# Changing a minibinder against a RelE/ParE family toxin

The binder covers a patch of a type II toxin-antitoxin system RelE/ParE family toxin where a helix, a loop and a strand present hydrophobic side chains bordered by charged ones.

Target: MKPVNLSRRAETDLAEAVGFIARENPAAAIAMRHRIAEAFALFARFPEAGIAQPGQAERILQAKGTPYRLIYRSDMAGVVILRIWHGARSWPPVS

Starting binder, 81 residues: GATITFTLEGETETLDVEELAKNPETRRRLRRIFRKAFKSPKGKRELDALLDRLAAAASQSNNPEDVELLQIFAGAYAEVQ

Predicted complex (target, then binder):
């Protein structure tokens, strides 16, 4: 199984998402952390499970049961989650 | 609706895909099926092969529904280990 890590930016994204949810619904924040952990286990075994984007190295996985998507890459060294991105926002960000 | 059919140790199961996504009782049935298969080396090998086929299908189709199905099955697999 491959190692799975959060980038520093994804760590910040997670803290902000959990903090935002927890202000209104602490149980939902706990559930979100659980869904992220499930995604880690999935990536460790099936690093190419997420949606591939044409011409891009990044893949996208919907964190099941949450409004968030995981933007990640995998290579021979492992999996890095780059961003945790709310589904209401376009990815990649455009203006 | 769409269904998934699979066989573990000679027992064939058919589950509704939308019910798997929406209904905790259907996911609990999936876990019971997996728990039974996991008790034997042959059942575990067949379950691992099922997961591999679902992962290959999701990767090749690049289809969100196939990714969701893989997530549900992998989650159930992880819960019964």
């Amino acid at each position: 199984m491959k190692p799975v890590n959060l980038s520093r930016r994804a760590e910040t994204d997670l803290a902000e998402a959990v903090g935002f949810i927890a202000r209104e619904n602490p149980a939902a924040a706990i559930a979100m952390r659980h869904r992220i952990a499930e995604a880690f286990a999935l990536f460790a075994r099936f690093p190419e499970a997420g949606i591939a984007q044409p011409g891009q190295a990044e893949r996208i996985l919907q964190a099941k049961g949450t409004p968030y998507r995981l933007i990640y890459r995998s290579d021979m060294a492992g999996v890095v989650i780059l961003r945790i991105w709310h589904g209401a926002r376009s990815w990649p960000p455009v203006s | 609706g769409a269904t998934i059919t699979f066989t573990l140790e000679g027992e064939t199961e058919t589950l509704d895909v939308e019910e798997l996504a929406k209904n905790p009782e259907t996911r609990r049935r999936l876990r019971r099926i997996f728990r039974k298969a996991f008790k034997s080396p042959k059942g575990k090998r067949e379950l691992d092969a099922l997961l591999d086929r679902l992962a290959a299908a999701a990767s090749q189709s690049n289809n969100p529904e196939d990714v969701e199905l893989l997530q549900i099955f992998a989650g159930a697999y992880a819960e019964v280990q």

At the start, binder helix 3 meets target R45 and F46, the following loop rests on target I51 and A52, and helix 4 reaches target L42, L61 and K64. All structures and outcomes here are computed, with nothing measured in a lab. Every change is to the binder, and each design is compared with the running best, initially the starting sequence.

## D52N and Y77N

What do asparagines in helices 3 and 4 do?

The design comes out ahead in the prediction and becomes the running best. Binder N52 trades a salt bridge with target R45 for a hydrogen bond, while position 77 only grazes that arginine before and after. Binder L51 now packs against R45 too. A neutral partner seems acceptable here, though neither change is tested alone.

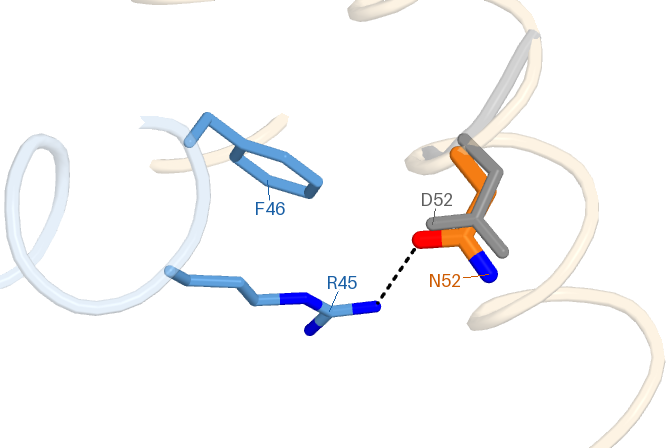
D52N beside target R45 and F46, with the old side chain gray, the new one orange and target residues blue. Only one of the repeated predictions is pictured each time, with dashes for its possible hydrogen bonds; a bond that most other predictions lack is treated as absent in the text.

## D48N, A58L and I72V

How does the binder take an amide and two resized hydrophobic residues?

It underperforms badly in silico. The pose is different: binder position 48 leaves its salt bridge with target R45 for target A15, L58 lies against target H34, and position 72 loses target K64. Removing the charge may release an anchor.

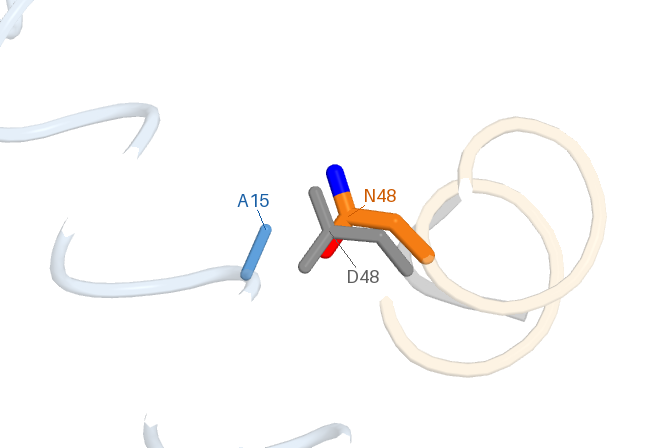
D48N with target A15.

## D48M, L51R, N52Q and N62E

What follows from reworking helix 3 and the next loop?

This design falls far behind in the prediction, with no reliable placement. Binder D48, L51 and N52 all engaged target R45, and N62 held target I51 and A52. Swapping an acid out and an arginine in plausibly repels R45.

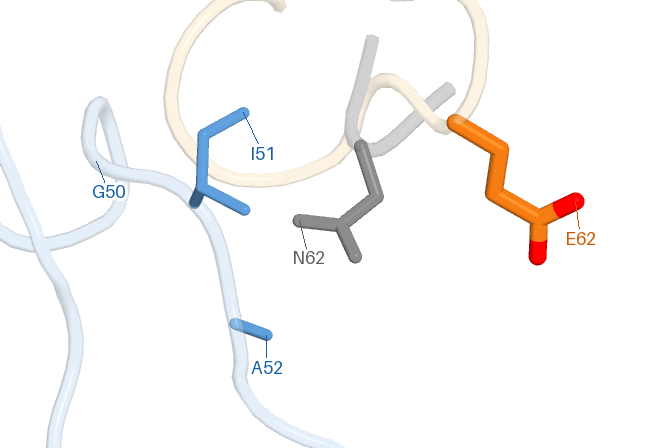
N62E near target G50, I51 and A52.

## N62G, Q71M, I72V and N77Y

And a loop glycine with three changes in helix 4?

The combination outperforms the running best in silico and replaces it, with tyrosine restored at 77. The pose shifts, and the binder's loop lets go of target I51 and A52. Where binder Q71 met target L61, Q62 and K64, M71 packs against target E38, A39 and L42, a plausible home for a flexible hydrophobic chain. Binder V72 leaves K64 and brushes target R35 and E38, while Y77 still grazes target R45.

Binder R27 gains a salt bridge with E38, despite lying near R35, and D48 adds a backbone hydrogen bond to R45. No single change can claim the gain.

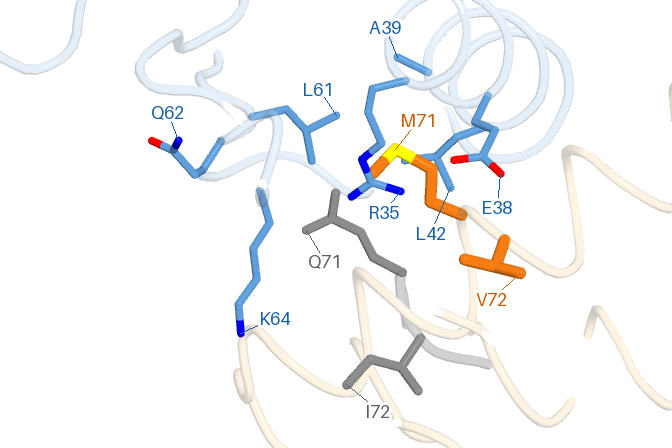
Q71M and I72V among target R35, E38, A39, L42, L61 and K64.

## A55G and L70R

How do glycine in helix 3 and arginine in helix 4 fare?

They come out far behind in the prediction, and the pose becomes uncertain. Binder A55 packed on target F46, and L70 on L42 and F46. Glycine removes a methyl group and can loosen a helix, while arginine would bring charge into a greasy patch.

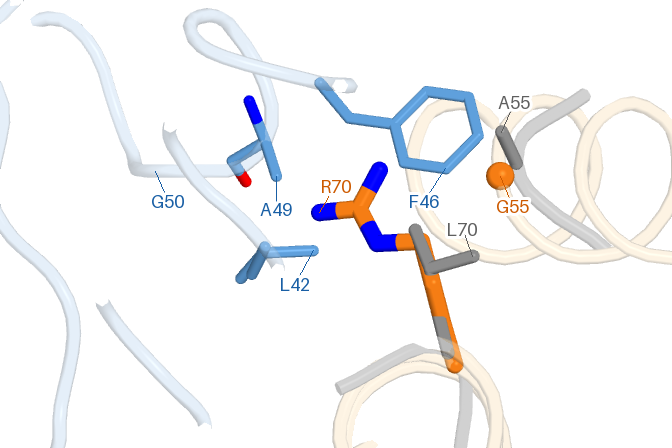
L70R and A55G near target L42 and F46.

## D48W, L70I and M71Y

What about two aromatics and a leucine isomer?

In silico, the design underperforms heavily and has no convincing pose. Tryptophan cannot replace binder D48's salt bridge to target R45. Branched I70 and rigid Y71 may also fit poorly around target L42, where leucine and methionine sat.

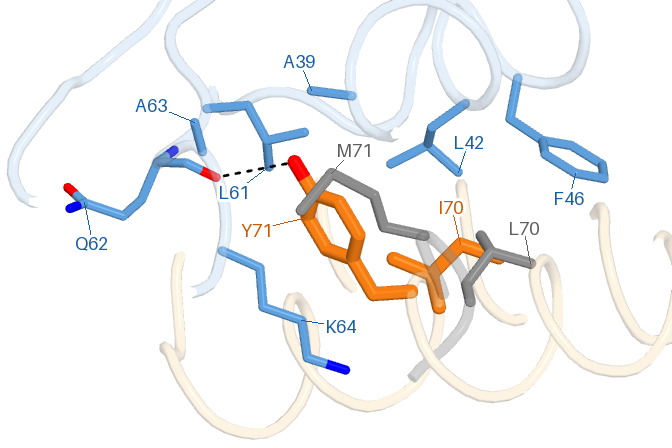
M71Y and L70I near target A39, L42, F46 and K64.

## D48N, L51F, E65R and A78T

Where do changes spread over both helices leave the binder?

Far behind in the prediction, without a dependable pose. Binder D48 paired with target R45 and E65 with target K64, and both acids are gone. Phenylalanine enlarges binder L51, which lay against R45 and F46. Binder A78 hardly reached target A41, so it seems a less likely cause.

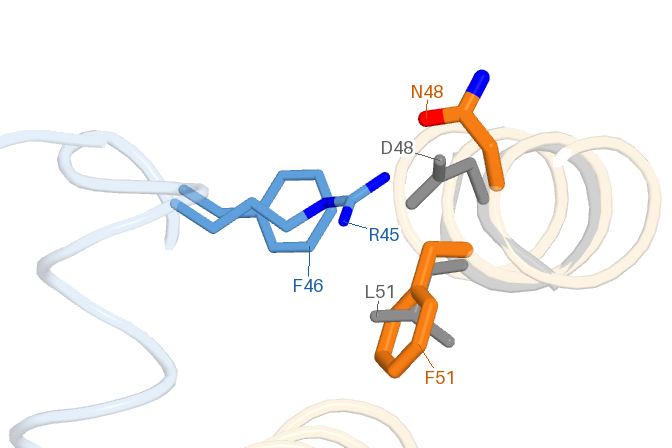
L51F and D48N beside target R45 and F46.

## N52H, A55Q and E68L

How do histidine, glutamine and leucine compare?

They underperform by a wide margin in silico, leaving the placement unresolved. Binder N52 hydrogen-bonded to target R45, and A55 sat against target F46, where glutamine may be too large. Leucine cannot keep binder E68's salt bridge to target R35.

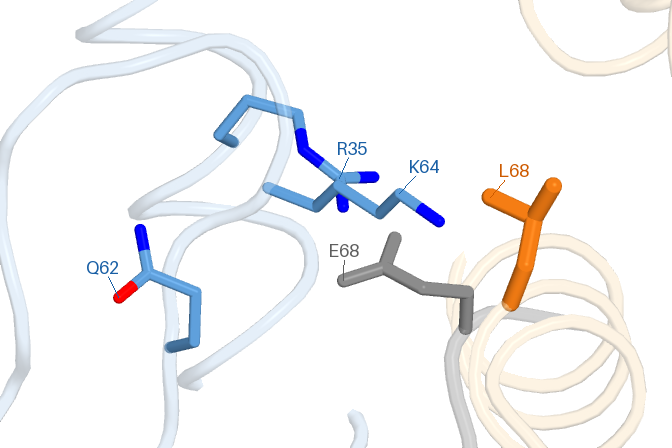
E68L near target R35 and K64.

## E68K and L70Q

What comes of a charge reversal and an amide in helix 4?

The pair lands far behind in the prediction, with no trustworthy pose. Binder E68 lay between target R35 and K64, which would probably repel lysine. Glutamine at 70 offers a polar tip to hydrophobic target L42 and F46.

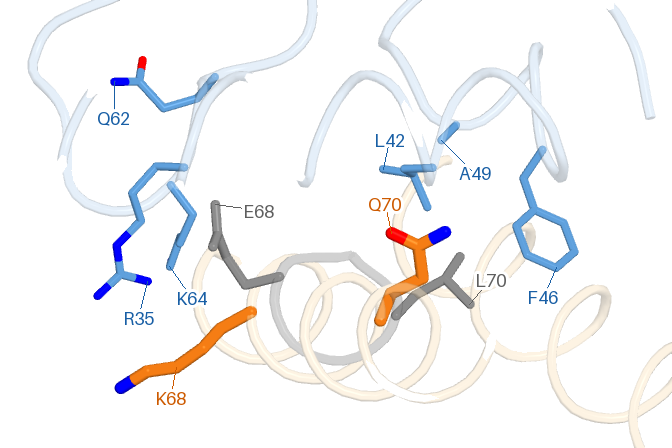
L70Q and E68K near target R35, L42, F46 and K64.

## D48N and L51Q

What do two amides in helix 3 bring?

The design strongly underperforms in silico and finds no settled position. Both changes keep roughly the original size, which points to chemistry: binder D48 supplied charge to target R45, and L51 a nonpolar surface to R45 and F46.

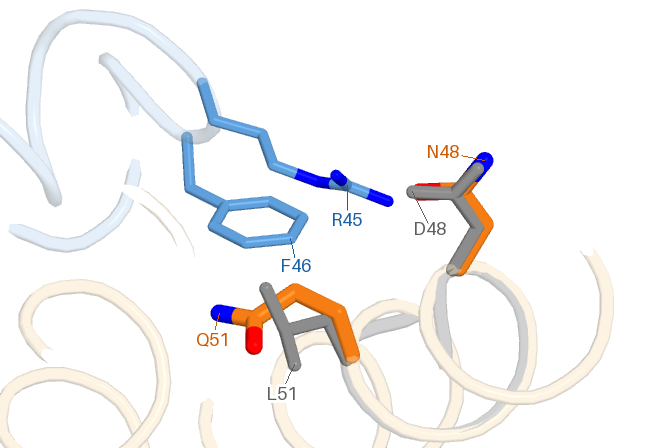
L51Q and D48N beside target R45 and F46.

## R27M, L51P and M71W

What happens when three different helices are changed?

The prediction puts this design far behind, its pose in doubt. Methionine gives up binder R27's salt bridge with target E38. Proline probably distorts helix 3 beside target F46, and tryptophan may crowd binder M71's site at target A39 and L42.

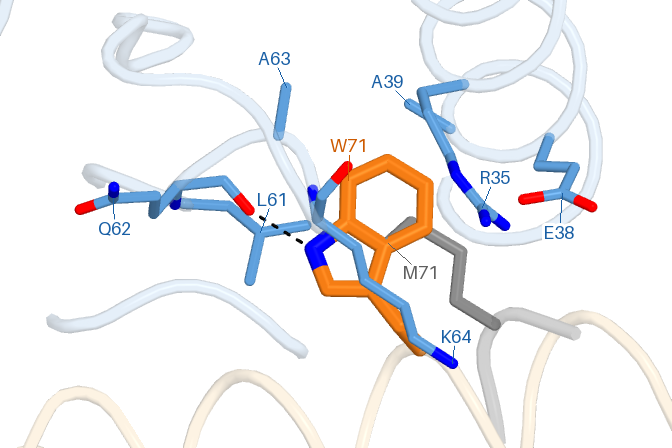
M71W near target R35, E38, A39 and K64.

## E65N, E68I and L70M

How does helix 4 do with fewer acids and another methionine?

It underperforms sharply in silico, and no firm pose emerges. Binder E65 and E68 paired with target K64 and R35, and neutral replacements cannot form those salt bridges. Their loss could mask any effect of M70 at target L42 and F46.

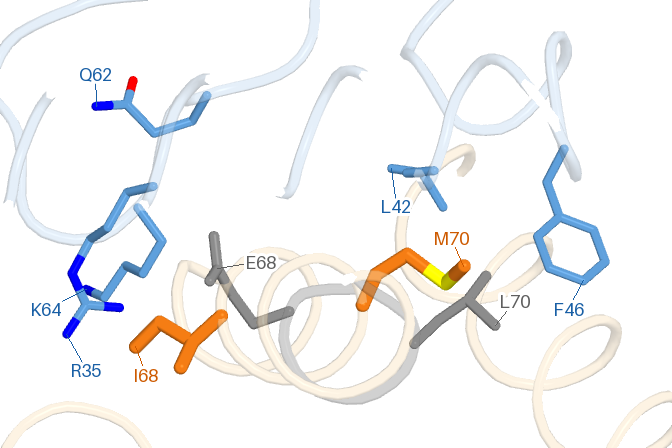
E68I and L70M near target R35, L42, F46 and K64.

## L70M, A74V and A78S

And three modest changes along helix 4?

These come out far behind in the prediction, with no clear placement. Binder A74 packed on target A41, where valine may be too bulky, while A78 only skimmed it. Methionine may also match target L42 and F46 less well than leucine does. Close fit seems to matter even with charges intact.

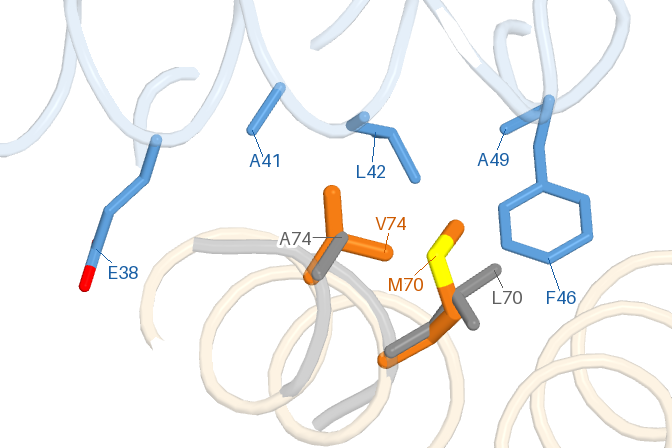
L70M and A74V near target A41, L42 and F46.

## S61T, D66I and E68D

What results from threonine, isoleucine and a shorter acid?

This design comes out ahead in the prediction and is the new running best. Binder D68 keeps the salt bridge to target R35 and the packing on K64, and A74 gains contact with target L42. Binder positions 61 and 66 make no lasting target contact before or after, so the contacts do not reveal which change helps.

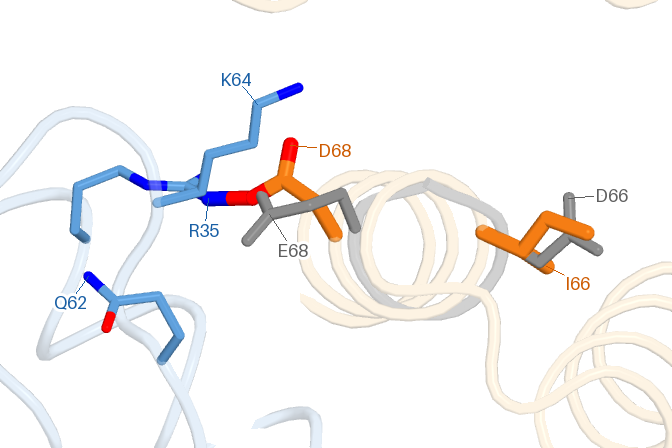
E68D and D66I, with target R35 and K64.

## D48T and E65R

How does the binder respond to replacing an acid in each helix?

It greatly underperforms in silico and lacks a credible pose. Threonine cannot reproduce binder D48's charge pairing with target R45, and R65 puts a positive charge where glutamate paired with target K64.

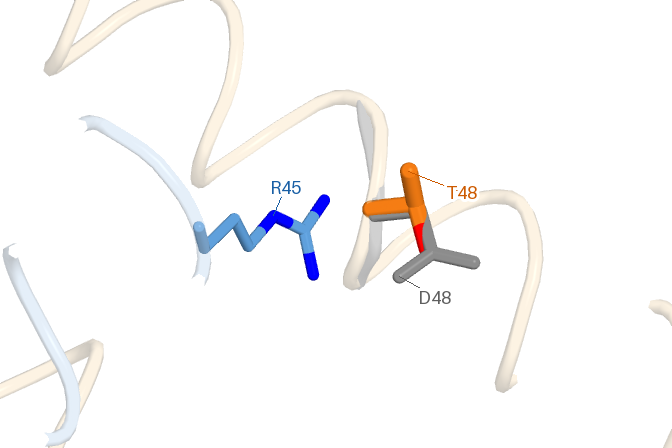
D48T beside target R45.

## L51I, N52A and E65F

What is the effect of three nonpolar replacements?

The design ends up far behind in the prediction, with its position undetermined. Alanine drops binder N52's hydrogen bond to target R45, and phenylalanine drops E65's salt bridge to target K64. Isoleucine also reshapes the surface facing target F46.

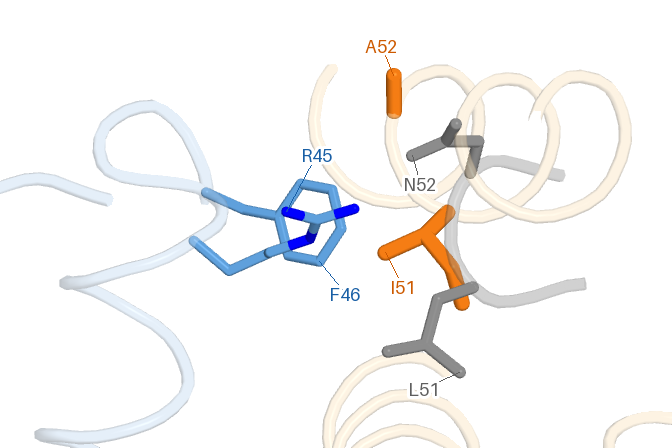
L51I and N52A beside target R45 and F46.

## D48S, L51F, D68K and Y77F

What about serine, lysine and two phenylalanines?

Together they underperform severely in silico, yielding no reliable complex. Binder Y77, which in the running best packs on target M1 and hydrogen-bonds to R45, loses its hydroxyl. Binder D48 and L51, also partners of R45, are altered, and K68 would face positive target R35.

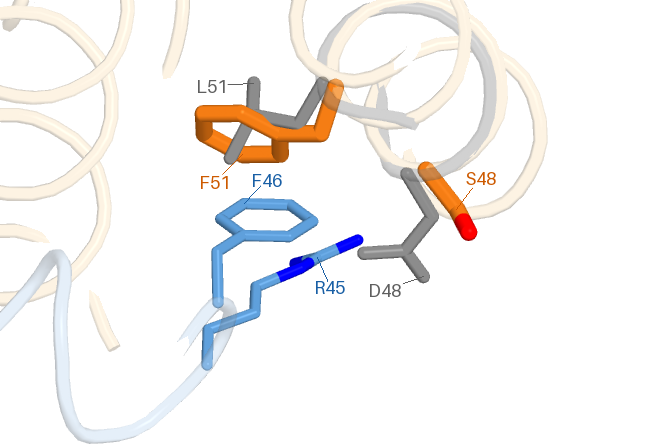
L51F and D48S beside target R45 and F46.

## R27F, D48K and D68A

What follows from replacing three charged residues?

The result trails far behind in the prediction, and its pose is unclear. Binder R27, D48 and D68 formed salt bridges with target E38, R45 and R35, respectively. No replacement can preserve these, and K48 probably repels R45.

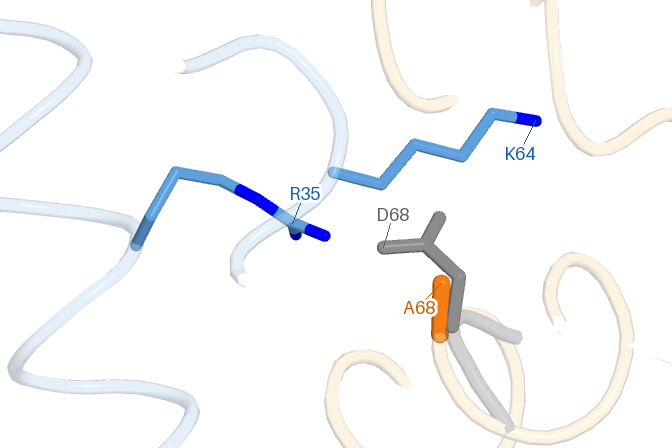
D68A near target R35 and K64.

## R27Q, E65I and V72I

How do a glutamine and two isoleucines fare?

They underperform markedly in silico. Binder Q27 and I65 make no stable target contact, giving up salt bridges with target E38 and K64. Binder I72 skims target R35 and E38 just as valine did, so the lost charge pairs are the likelier cause.

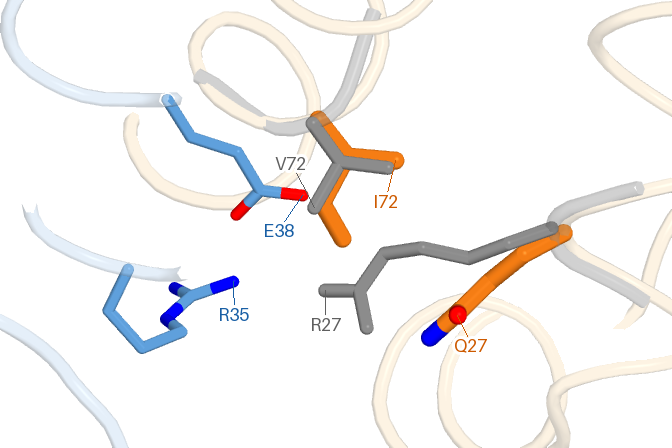
R27Q and V72I near target R35 and E38.

## The final design

The best design overall carries D52N, N62G, Q71M, I72V, S61T, D66I and E68D. It comes out far ahead of the start in the prediction, with a confidently modelled interface.

Final binder: GATITFTLEGETETLDVEELAKNPETRRRLRRIFRKAFKSPKGKRELDALLNRLAAAASQTGNPEIVDLLMVFAGAYAEVQ

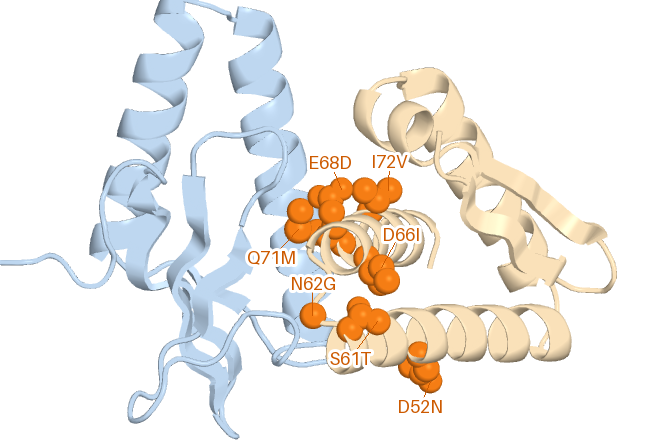
The final complex, with the target pale blue, the binder pale orange and side chains that differ from the start as orange spheres.

## What this target wants

The predictions favor a closely fitted hydrophobic center: binder L51, A55 and L70 on target F46, L70, M71 and A74 around target L42, and small A74 against target A41.

Around it, they favor complementary charge: aspartate at binder 48 for target R45, glutamate at 65 for K64, either acid at 68 for R35, and arginine at 27 for E38. Binder N52 and Y77 add hydrogen bonds to R45.

They disfavor neutralizing or reversing these charges, putting polar or bulky groups in the center, and placing glycine or proline within helix 3's contact face. Because the changes always come in groups, each single-position preference remains an inference.